# Notes on a nanobody facing a cupin-domain protein

## The surface to be covered

The target was a cupin domain-containing protein from Alphaproteobacteria; cupins are built around a compact β-barrel. The binder was a nanobody, a single antibody domain that reads its target with three loops, CDR1, CDR2 and CDR3. Residues in both chains are numbered sequentially along the sequences shown.

Target sequence: MSDMERRSAFALGLAAVAFATPRAAEAQADNQGREIGPGVRQVDLGERESVLPAYKRLRMRDVVIQPGAATPDRAKMNDMLCHMTEGELAVRQNDNHFTVRKGDVWACAKGNTTEGTKNNGGTVAVMRIIDLLPG

The surface covered by the binder had three kinds of ground. Along one edge ran strands carrying R34, I36, Q42 and R59, rich in positive charge. In the middle lay a loop from P72 to N78, where the charged R74 sat close to the small A75 and the greasy, flexible M77. On the far side were K110 and G111, with L133, P134 and G135 near the end of the chain.

Starting nanobody sequence: QVKLEESGGGLVQAGGSLRLSCAASGRTSSIFIMGWFRQTPGKERELVAAILVSSGYTHYADSVKGRFTISRDNAKSTVYLQMNSLKPEDTAVYYCAADLTDDDVTYWGPGTQVTVSS

Predicted complex (target, then binder):
Amino acid sequence: MSDMERRSAFALGLAAVAFATPRAAEAQADNQGREIGPGVRQVDLGERESVLPAYKRLRMRDVVIQPGAATPDRAKMNDMLCHMTEGELAVRQNDNHFTVRKGDVWACAKGNTTEGTKNNGGTVAVMRIIDLLPG
Amino acid sequence: QVKLEESGGGLVQAGGSLRLSCAASGRTSSIFIMGWFRQTPGKERELVAAILVSSGYTHYADSVKGRFTISRDNAKSTVYLQMNSLKPEDTAVYYCAADLTDDDVTYWGPGTQVTVSS
């Protein structure tokens, strides 16, 4: 197998990540979001009204976390649903720690959750957050 | 950056009232939500009340519902916590907190002591 085929197969195995990550990261960095901490960028994805009586407004955002970067432990003042769309994160939620990977969903409860995350991986991690807001 | 300063803490007899204030300065236009936490020695901070800046919607811990009211003065970038029917178990350091729409840091005030004597 040639070096080009290994790079192509590796790029196809991680290709969406590798091709998408360099070009998508550059396009996203140029056109989307802002840095909110060292190696951490937030992309606002919109707000809309909800029919849920307790959560009349939903706000969606992506948190893009570079390899080696972390979000600090933060106490939560609103409920959130979190979903991994790329990569993986080590999560410290109160005294509990767990790993989340692409496709995983978890939650933070207002007043009862302090949470921080760390990207111990070698590729960009993307955590999609839906803020659940009373209004 | 946002700076928060609490005031209004003190000593009060059970059944009494206090009003806490938290004045915000700096990038206050980016504040998304403000709230009050409290902490007793040896325990973690607990959320007492929060208010969404844009909508004014509020929420409270079950232990303070009906007794405490959070409110905001838009003109002064200030939130208040009216604490009525105080109980000895409300004794704690009360901290003002703010989250902004555009960073991943919660800003905290230095805290104000509330002591409720029986």

In the starting model, CDR3 supplied most of the acids. D99 formed a salt bridge with the target's R74, D102 formed one with R34, and D104 bonded through its backbone to I36 and R74. CDR2 covered the far side, with L52 and Y57 against P134, the S55 side chain hydrogen-bonded to the backbone of G135, and H59 against K110. In CDR1, F32 lay on L133 and I33 on M77. Framework residues F37 and L47 added to the cover over M77.

Structures and outcomes alike were computed, and no experiment has yet checked any of them. Each mutant below was compared with the template, meaning the best design up to that point.

## The CDR3 tip

The first mutant carried two edits in CDR3, A98->L and V105->I. Both old side chains were marginal: A98 made slight contact with the target's M77, and V105 with R74. Versus the template, the double mutant was probably the weaker binder, by a wide margin, and the template stayed as it was. The model could not place this mutant reliably, so there were no new contacts to read. Both edits added greasy bulk where the old residues had only grazed the target, and that may have been hard to fit in. The pair does not show which edit mattered more.

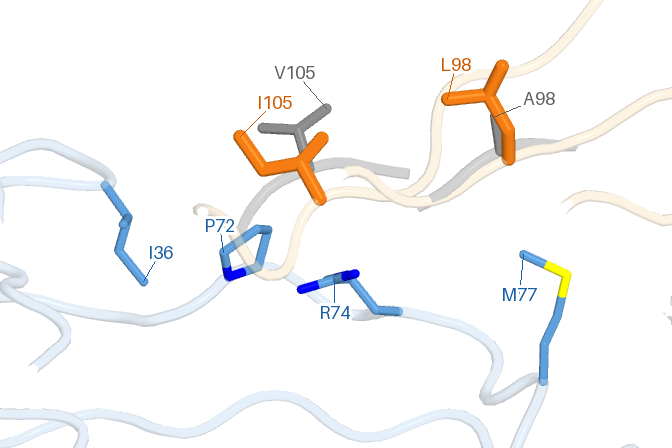
The A98->L, V105->I mutant laid onto the earlier design's pose, with old side chains in gray, new ones in orange, and the target's I36, P72, R74 and M77 in blue. Dashes in these pictures mark polar contacts in a single prediction; the discussion ignores those that don't recur across predictions.

## CDR2 and CDR3 across the central loop

The next mutant joined H59->D in CDR2 to D99->E in CDR3. H59 had rested on the target's K110, while D99 held its salt bridge with R74 and also lay against M77. Where H59->D and D99->E were made, the binder's predicted affinity climbed by a large step, and this mutant became the template. D59 still touched K110 and now formed a salt bridge with it; E99 kept both of the contacts D99 had made. W108, in the framework, came to rest on A75, while T101 lost a backbone hydrogen bond to Q42 and T106 lost its hydrogen bond to R74. The new pairing of opposite charges at K110 is a likely reason for the gain, though the two edits were made together.

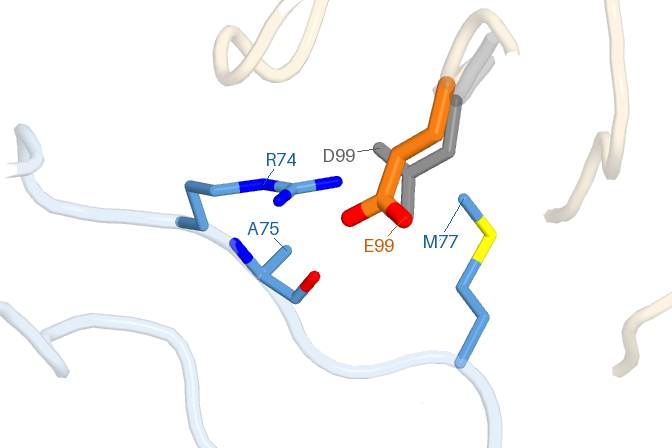
The D99->E edit, shown with the target's R74, A75 and M77.

A50->L in CDR2 and D103->W in CDR3 were then made together. A50 had only grazed M77, and D103 had made slight contact with I36 and R74. The modelled interaction between the target and this mutant suffered, plainly though not drastically, and the template was kept. Both new side chains did find something to touch: L50 lay on M77 and W103 on I36. Nearby, D102 gained a backbone hydrogen bond to R34, D104 a salt bridge with R61, and V105 a contact with P72. Against that, F32 and L52 both came away from L133, and L47 from M77. The added bulk may have shifted the binder, trading established contacts for new ones.

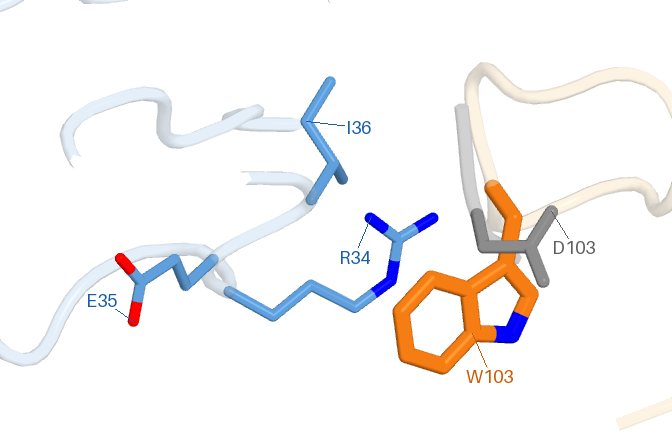
The D103->W edit, with the old binder laid onto the new pose, beside the target's R34, E35 and I36.

## CDR3 along the arginine edge

T101->D was a single edit in CDR3. T101 had sat close to the target's R34 and Q42 without making much of either. The model said T101->D strengthened the interface with the target, by a plain margin, and D101 was carried forward in the template. The backbone of D101 now hydrogen-bonded to R34, while D102 no longer lay against that arginine. An acid suits a stretch of surface shared by R34 and R59, so charge is the likely reason.

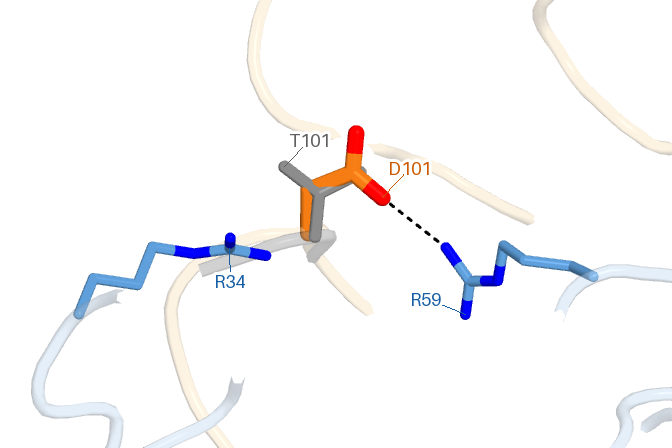
The T101->D edit, with the target's R34 and R59.

V105->L, also made alone, returned to a CDR3 position that had only grazed R74. The V105->L mutant, modelled in complex with the target, was seemingly no different as a binder, and the template did not change. L105 reached the target's P72 and lay against it. That extra greasy contact was apparently too small, or too exposed, to matter.

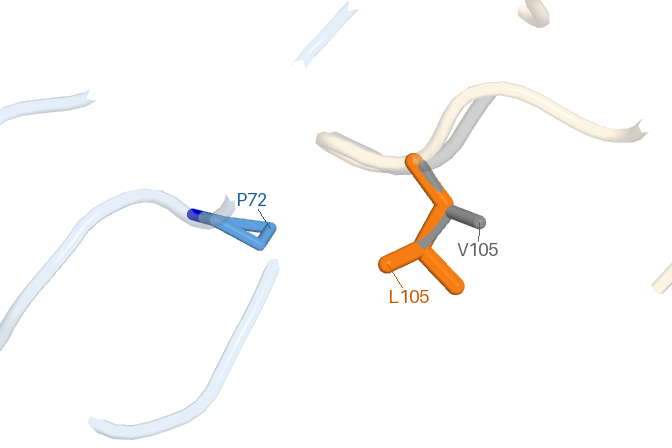
The V105->L edit, beside the target's P72.

## CDR1 and its CDR3 neighbors

F32->I in CDR1 was paired with D103->S in CDR3. In the template F32 lay across the target's R59 and L133, while D103 made slight contact with I36. The interaction made by this mutant was predicted to keep the strength of the template, which was left unchanged. I32 retained only a light touch on R59. The backbone of S103 gained a hydrogen bond to R74, and E99 settled against the same arginine, but A97 lost its contact with M77. Gains around R74 may have offset the smaller side chain at position 32, so the result does not show that F32 is dispensable.

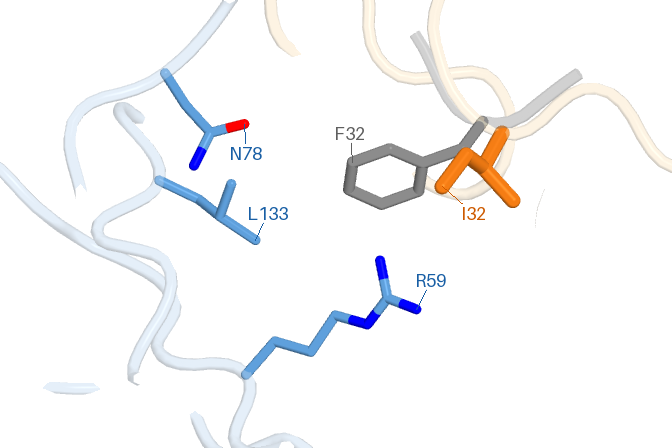
The F32->I edit, with the target's R59, N78 and L133.

The following mutant combined D102->R and V105->I, both in CDR3. D102 had stayed near R34, E35 and I36 with no strong contact, and V105 was still grazing R74. Versus the template, the D102->R, V105->I mutant was probably the weaker binder, by a plain margin, and it was set aside. Neither new side chain changed its list of neighbors. What did change was charge: R102 put a positive group beside the target's positive R34, and repulsion there is a reasonable suspicion. V105->I came along with it, so the blame cannot be assigned with certainty.

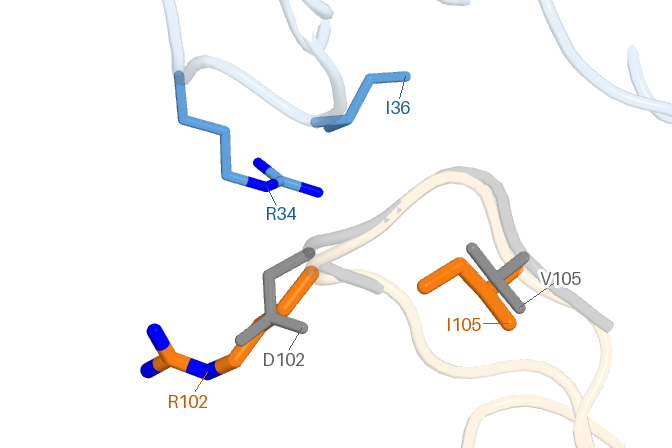
The D102->R and V105->I edits, with the target's R34 and I36.

F32->W tested the CDR1 position alone, exchanging one aromatic ring for a larger one. F32 still lay on R59 and L133. Where F32->W was made, the binder's predicted affinity was preserved, and the template kept its phenylalanine. W32 lay on the same two target residues. Either flat, greasy ring seems able to cover this patch, and the extra size brought no new partner.

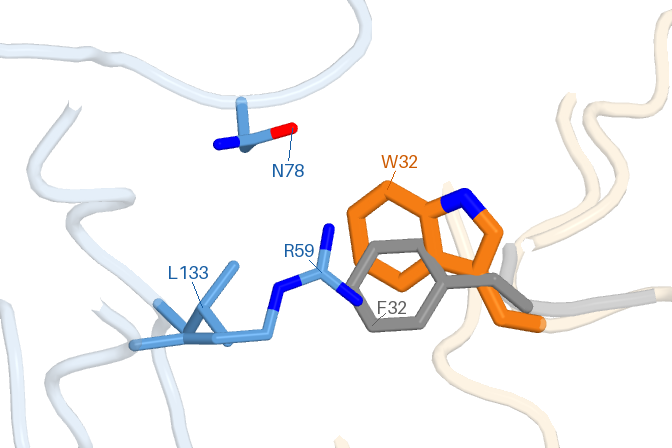
The F32->W edit, with the target's R59, N78 and L133.

## The end of CDR3 against R74 and A75

V105->K and T106->A were made together near the end of CDR3. V105 had little contact beyond a graze of R74. T106 rested on A75, and its side chain hydrogen-bonded to the backbone there. The predicted interaction between the target and the V105->K, T106->A mutant benefited, by a plain margin, and this mutant became the template. K105 still only grazed R74. A106 gave up the hydrogen bond but lay against both R74 and A75. Elsewhere, E99 spread onto R74 and A75, and A50 settled on M77. The smaller alanine may have allowed a closer fit, but the share owed to each edit is unknown.

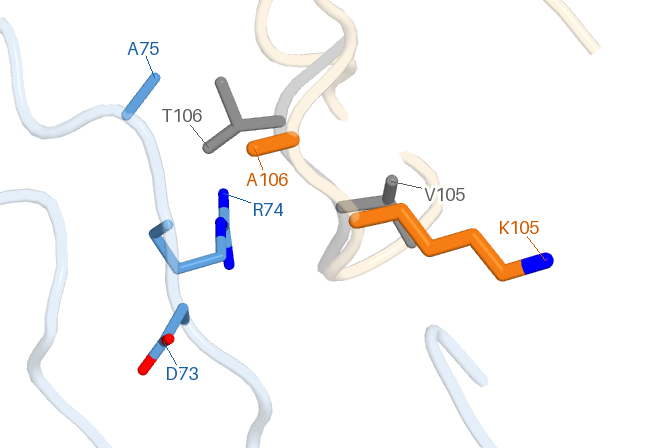
The V105->K and T106->A edits, with the target's D73, R74 and A75.

E99->F and D104->W replaced two CDR3 acids with large aromatics. E99 had a salt bridge with R74, a side-chain hydrogen bond to the backbone of A75, and contact with both residues. D104 used its backbone to hydrogen-bond with the backbone of I36 and with R74, and it also lay against I36 and P72. The model said E99->F with D104->W weakened the interface with the target severely, and the template stood. No dependable placement came out, so the new contacts are unknown. Phenylalanine cannot replace the charge that E99 offered R74, which is a likely part of the loss; the effect of W104 cannot be separated from it.

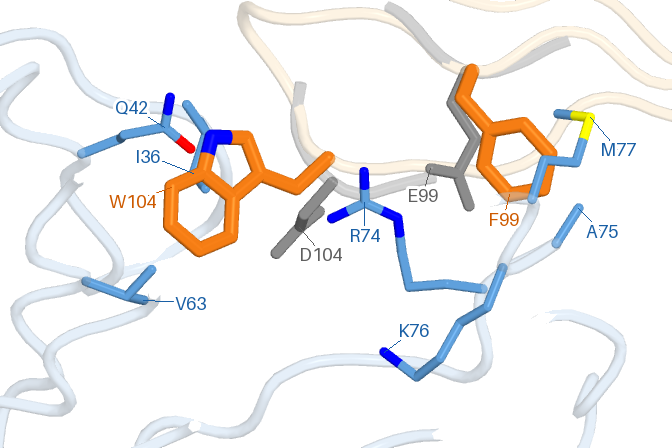
The E99->F, D104->W mutant laid onto the earlier design's pose, with the target's I36, Q42, V63, R74, A75, K76 and M77.

D101->I and D103->E were the next pair in CDR3. By now D101 had a salt bridge with R59 as well as its backbone hydrogen bond to R34, while D103 made slight contact with I36 and R74. The D101->I, D103->E mutant, modelled in complex with the target, was seemingly a far weaker binder, and the template remained in place. Again the model gave no trustworthy arrangement to inspect. Isoleucine has no charge to offer R59, which probably hurt. D103->E kept its charge but added length, and its own effect is unresolved.

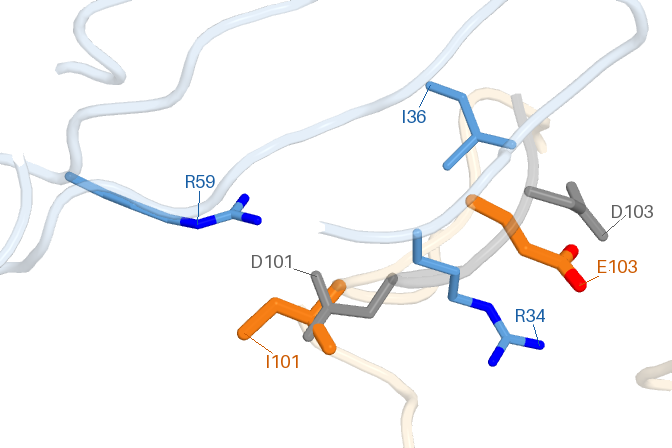
The D101->I and D103->E edits, with the target's R34, I36 and R59.

M34->T in CDR1 was combined with A106->E in CDR3. M34 had only a light touch on M77, and A106 lay on R74 and A75. The interaction made by this mutant was predicted to lose a great deal of strength against the template, which was retained. E106 kept both neighbors, and its side chain even gained a hydrogen bond to the backbone of A75, so contacts at that position do not explain the drop. The losses were elsewhere: F37 came away from G111 and T113, and A50 from M77. Which edit caused them is not clear.

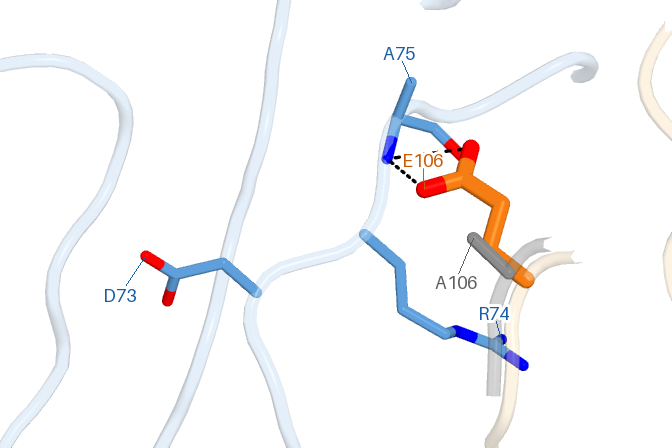
The A106->E edit, with the target's D73, R74 and A75.

## CDR2 over M77 and K110

A50->V was a small, single edit in CDR2, where A50 lay on M77. Versus the template, the A50->V mutant was probably the weaker binder, by a plain margin, and alanine was kept. V50 still lay on M77, but F37 lost G111 and T113, and L47 lost M77. Even a little extra bulk may have disturbed the packing around it.

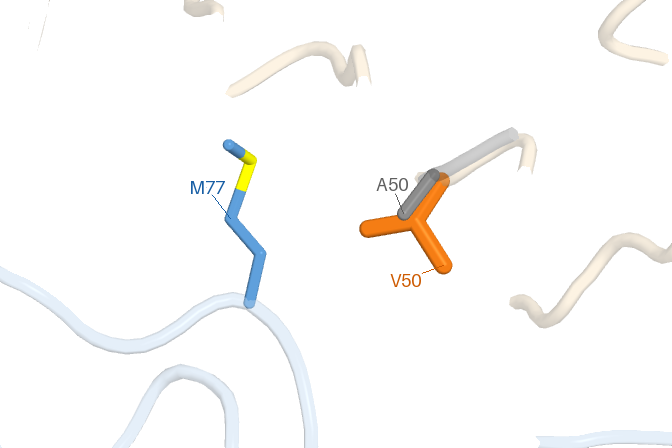
The A50->V edit, beside the target's M77.

F32->Y in CDR1 and D59->H in CDR2 were made together. F32 covered R59 and L133, and D59 held its salt bridge with K110. Where F32->Y and D59->H were made, the binder's predicted affinity slipped a long way, so the template was unchanged. The mutant had no pose firm enough to read. Histidine is a poor substitute for an acid facing lysine, a likely cause, but this pair alone cannot clear or convict Y32.

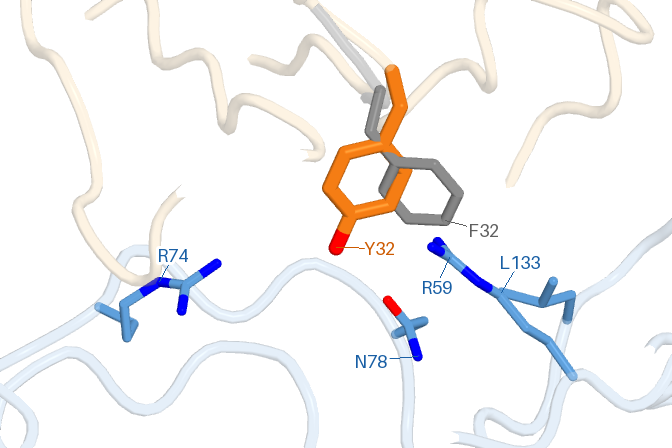
The F32->Y edit, with the mutant laid onto the earlier design's pose, beside the target's R59, R74, N78 and L133.

D59->H was also made by itself, against the same salt bridge with K110. The predicted interaction between the target and the D59->H mutant suffered badly, and D59 stayed in the template. Once more the binding arrangement was too uncertain to describe. Losing the acid opposite K110 is the simplest explanation. This edit alone was enough for a large predicted loss, so the preceding pair says little about tyrosine at position 32.

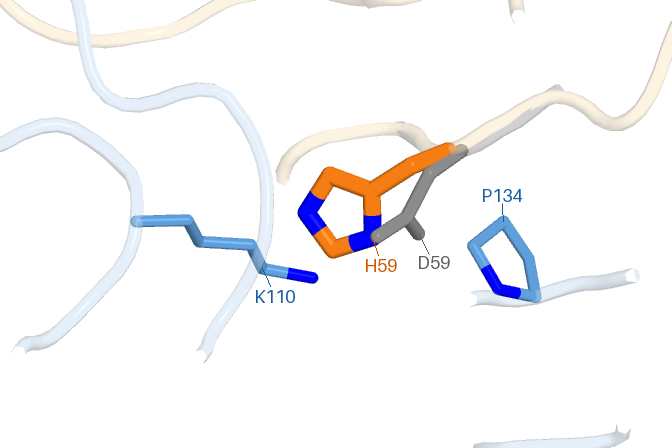
The D59->H edit, with the mutant laid onto the earlier design's pose, beside the target's K110 and P134.

## The assembled interface

The overall best design was the template that carried D59, E99, D101, K105 and A106. It was predicted to bind far more strongly than the starting nanobody, with a confidently modelled interface.

Final nanobody sequence: QVKLEESGGGLVQAGGSLRLSCAASGRTSSIFIMGWFRQTPGKERELVAAILVSSGYTDYADSVKGRFTISRDNAKSTVYLQMNSLKPEDTAVYYCAAELDDDDKAYWGPGTQVTVSS

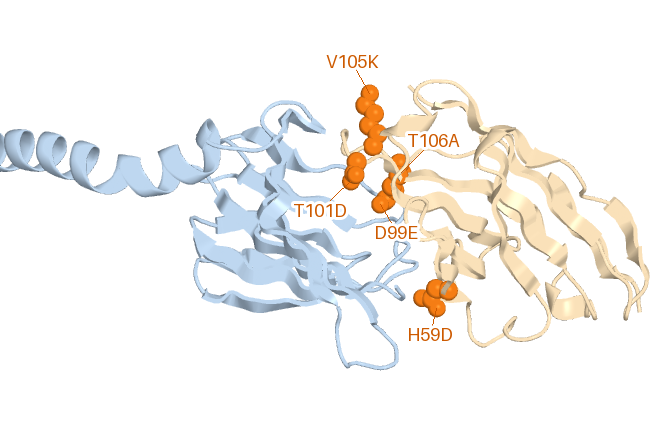
The whole final complex, with the target in pale blue, the binder in pale orange, and the side chains that differ from the start as orange spheres.

## What this target wants from a binder

The predictions favor acids placed opposite the target's positive residues. The clearest case is position 59, where aspartate faced K110 and a return to histidine was costly by itself. Position 101 also favored aspartate, near R34 and R59. At position 99 an acid facing R74 looks valuable, though glutamate was never compared with aspartate in isolation, and phenylalanine was tried only alongside another edit. Keeping position 102 acidic, or at least not positive, near R34 is a sensible but less certain reading.

Size matters over the central loop. Position 50 favored small alanine against M77: valine alone was predicted to be worse, and leucine fared worse in a pair. Alanine at 106 sat well against R74 and A75, but its benefit arrived together with K105, and the glutamate tried there came with a change at M34. Position 32 accepted phenylalanine or tryptophan over R59 and L133, while isoleucine held level only alongside a second edit. Position 105 tolerated leucine, so greasy contact there seems to buy little.

D104 held I36 and R74 through its backbone, which makes the local shape of CDR3 worth protecting. The contacts of L52, S55 and Y57 with the end of the target chain, and of I33, F37 and L47 around M77, were present at the start and in the final model. None of those residues was edited, so their individual worth remains open. Overall, the predictions favor matching charge at the rim, keeping side chains small near M77 and A75, and avoiding bulky or charge-removing changes in CDR3.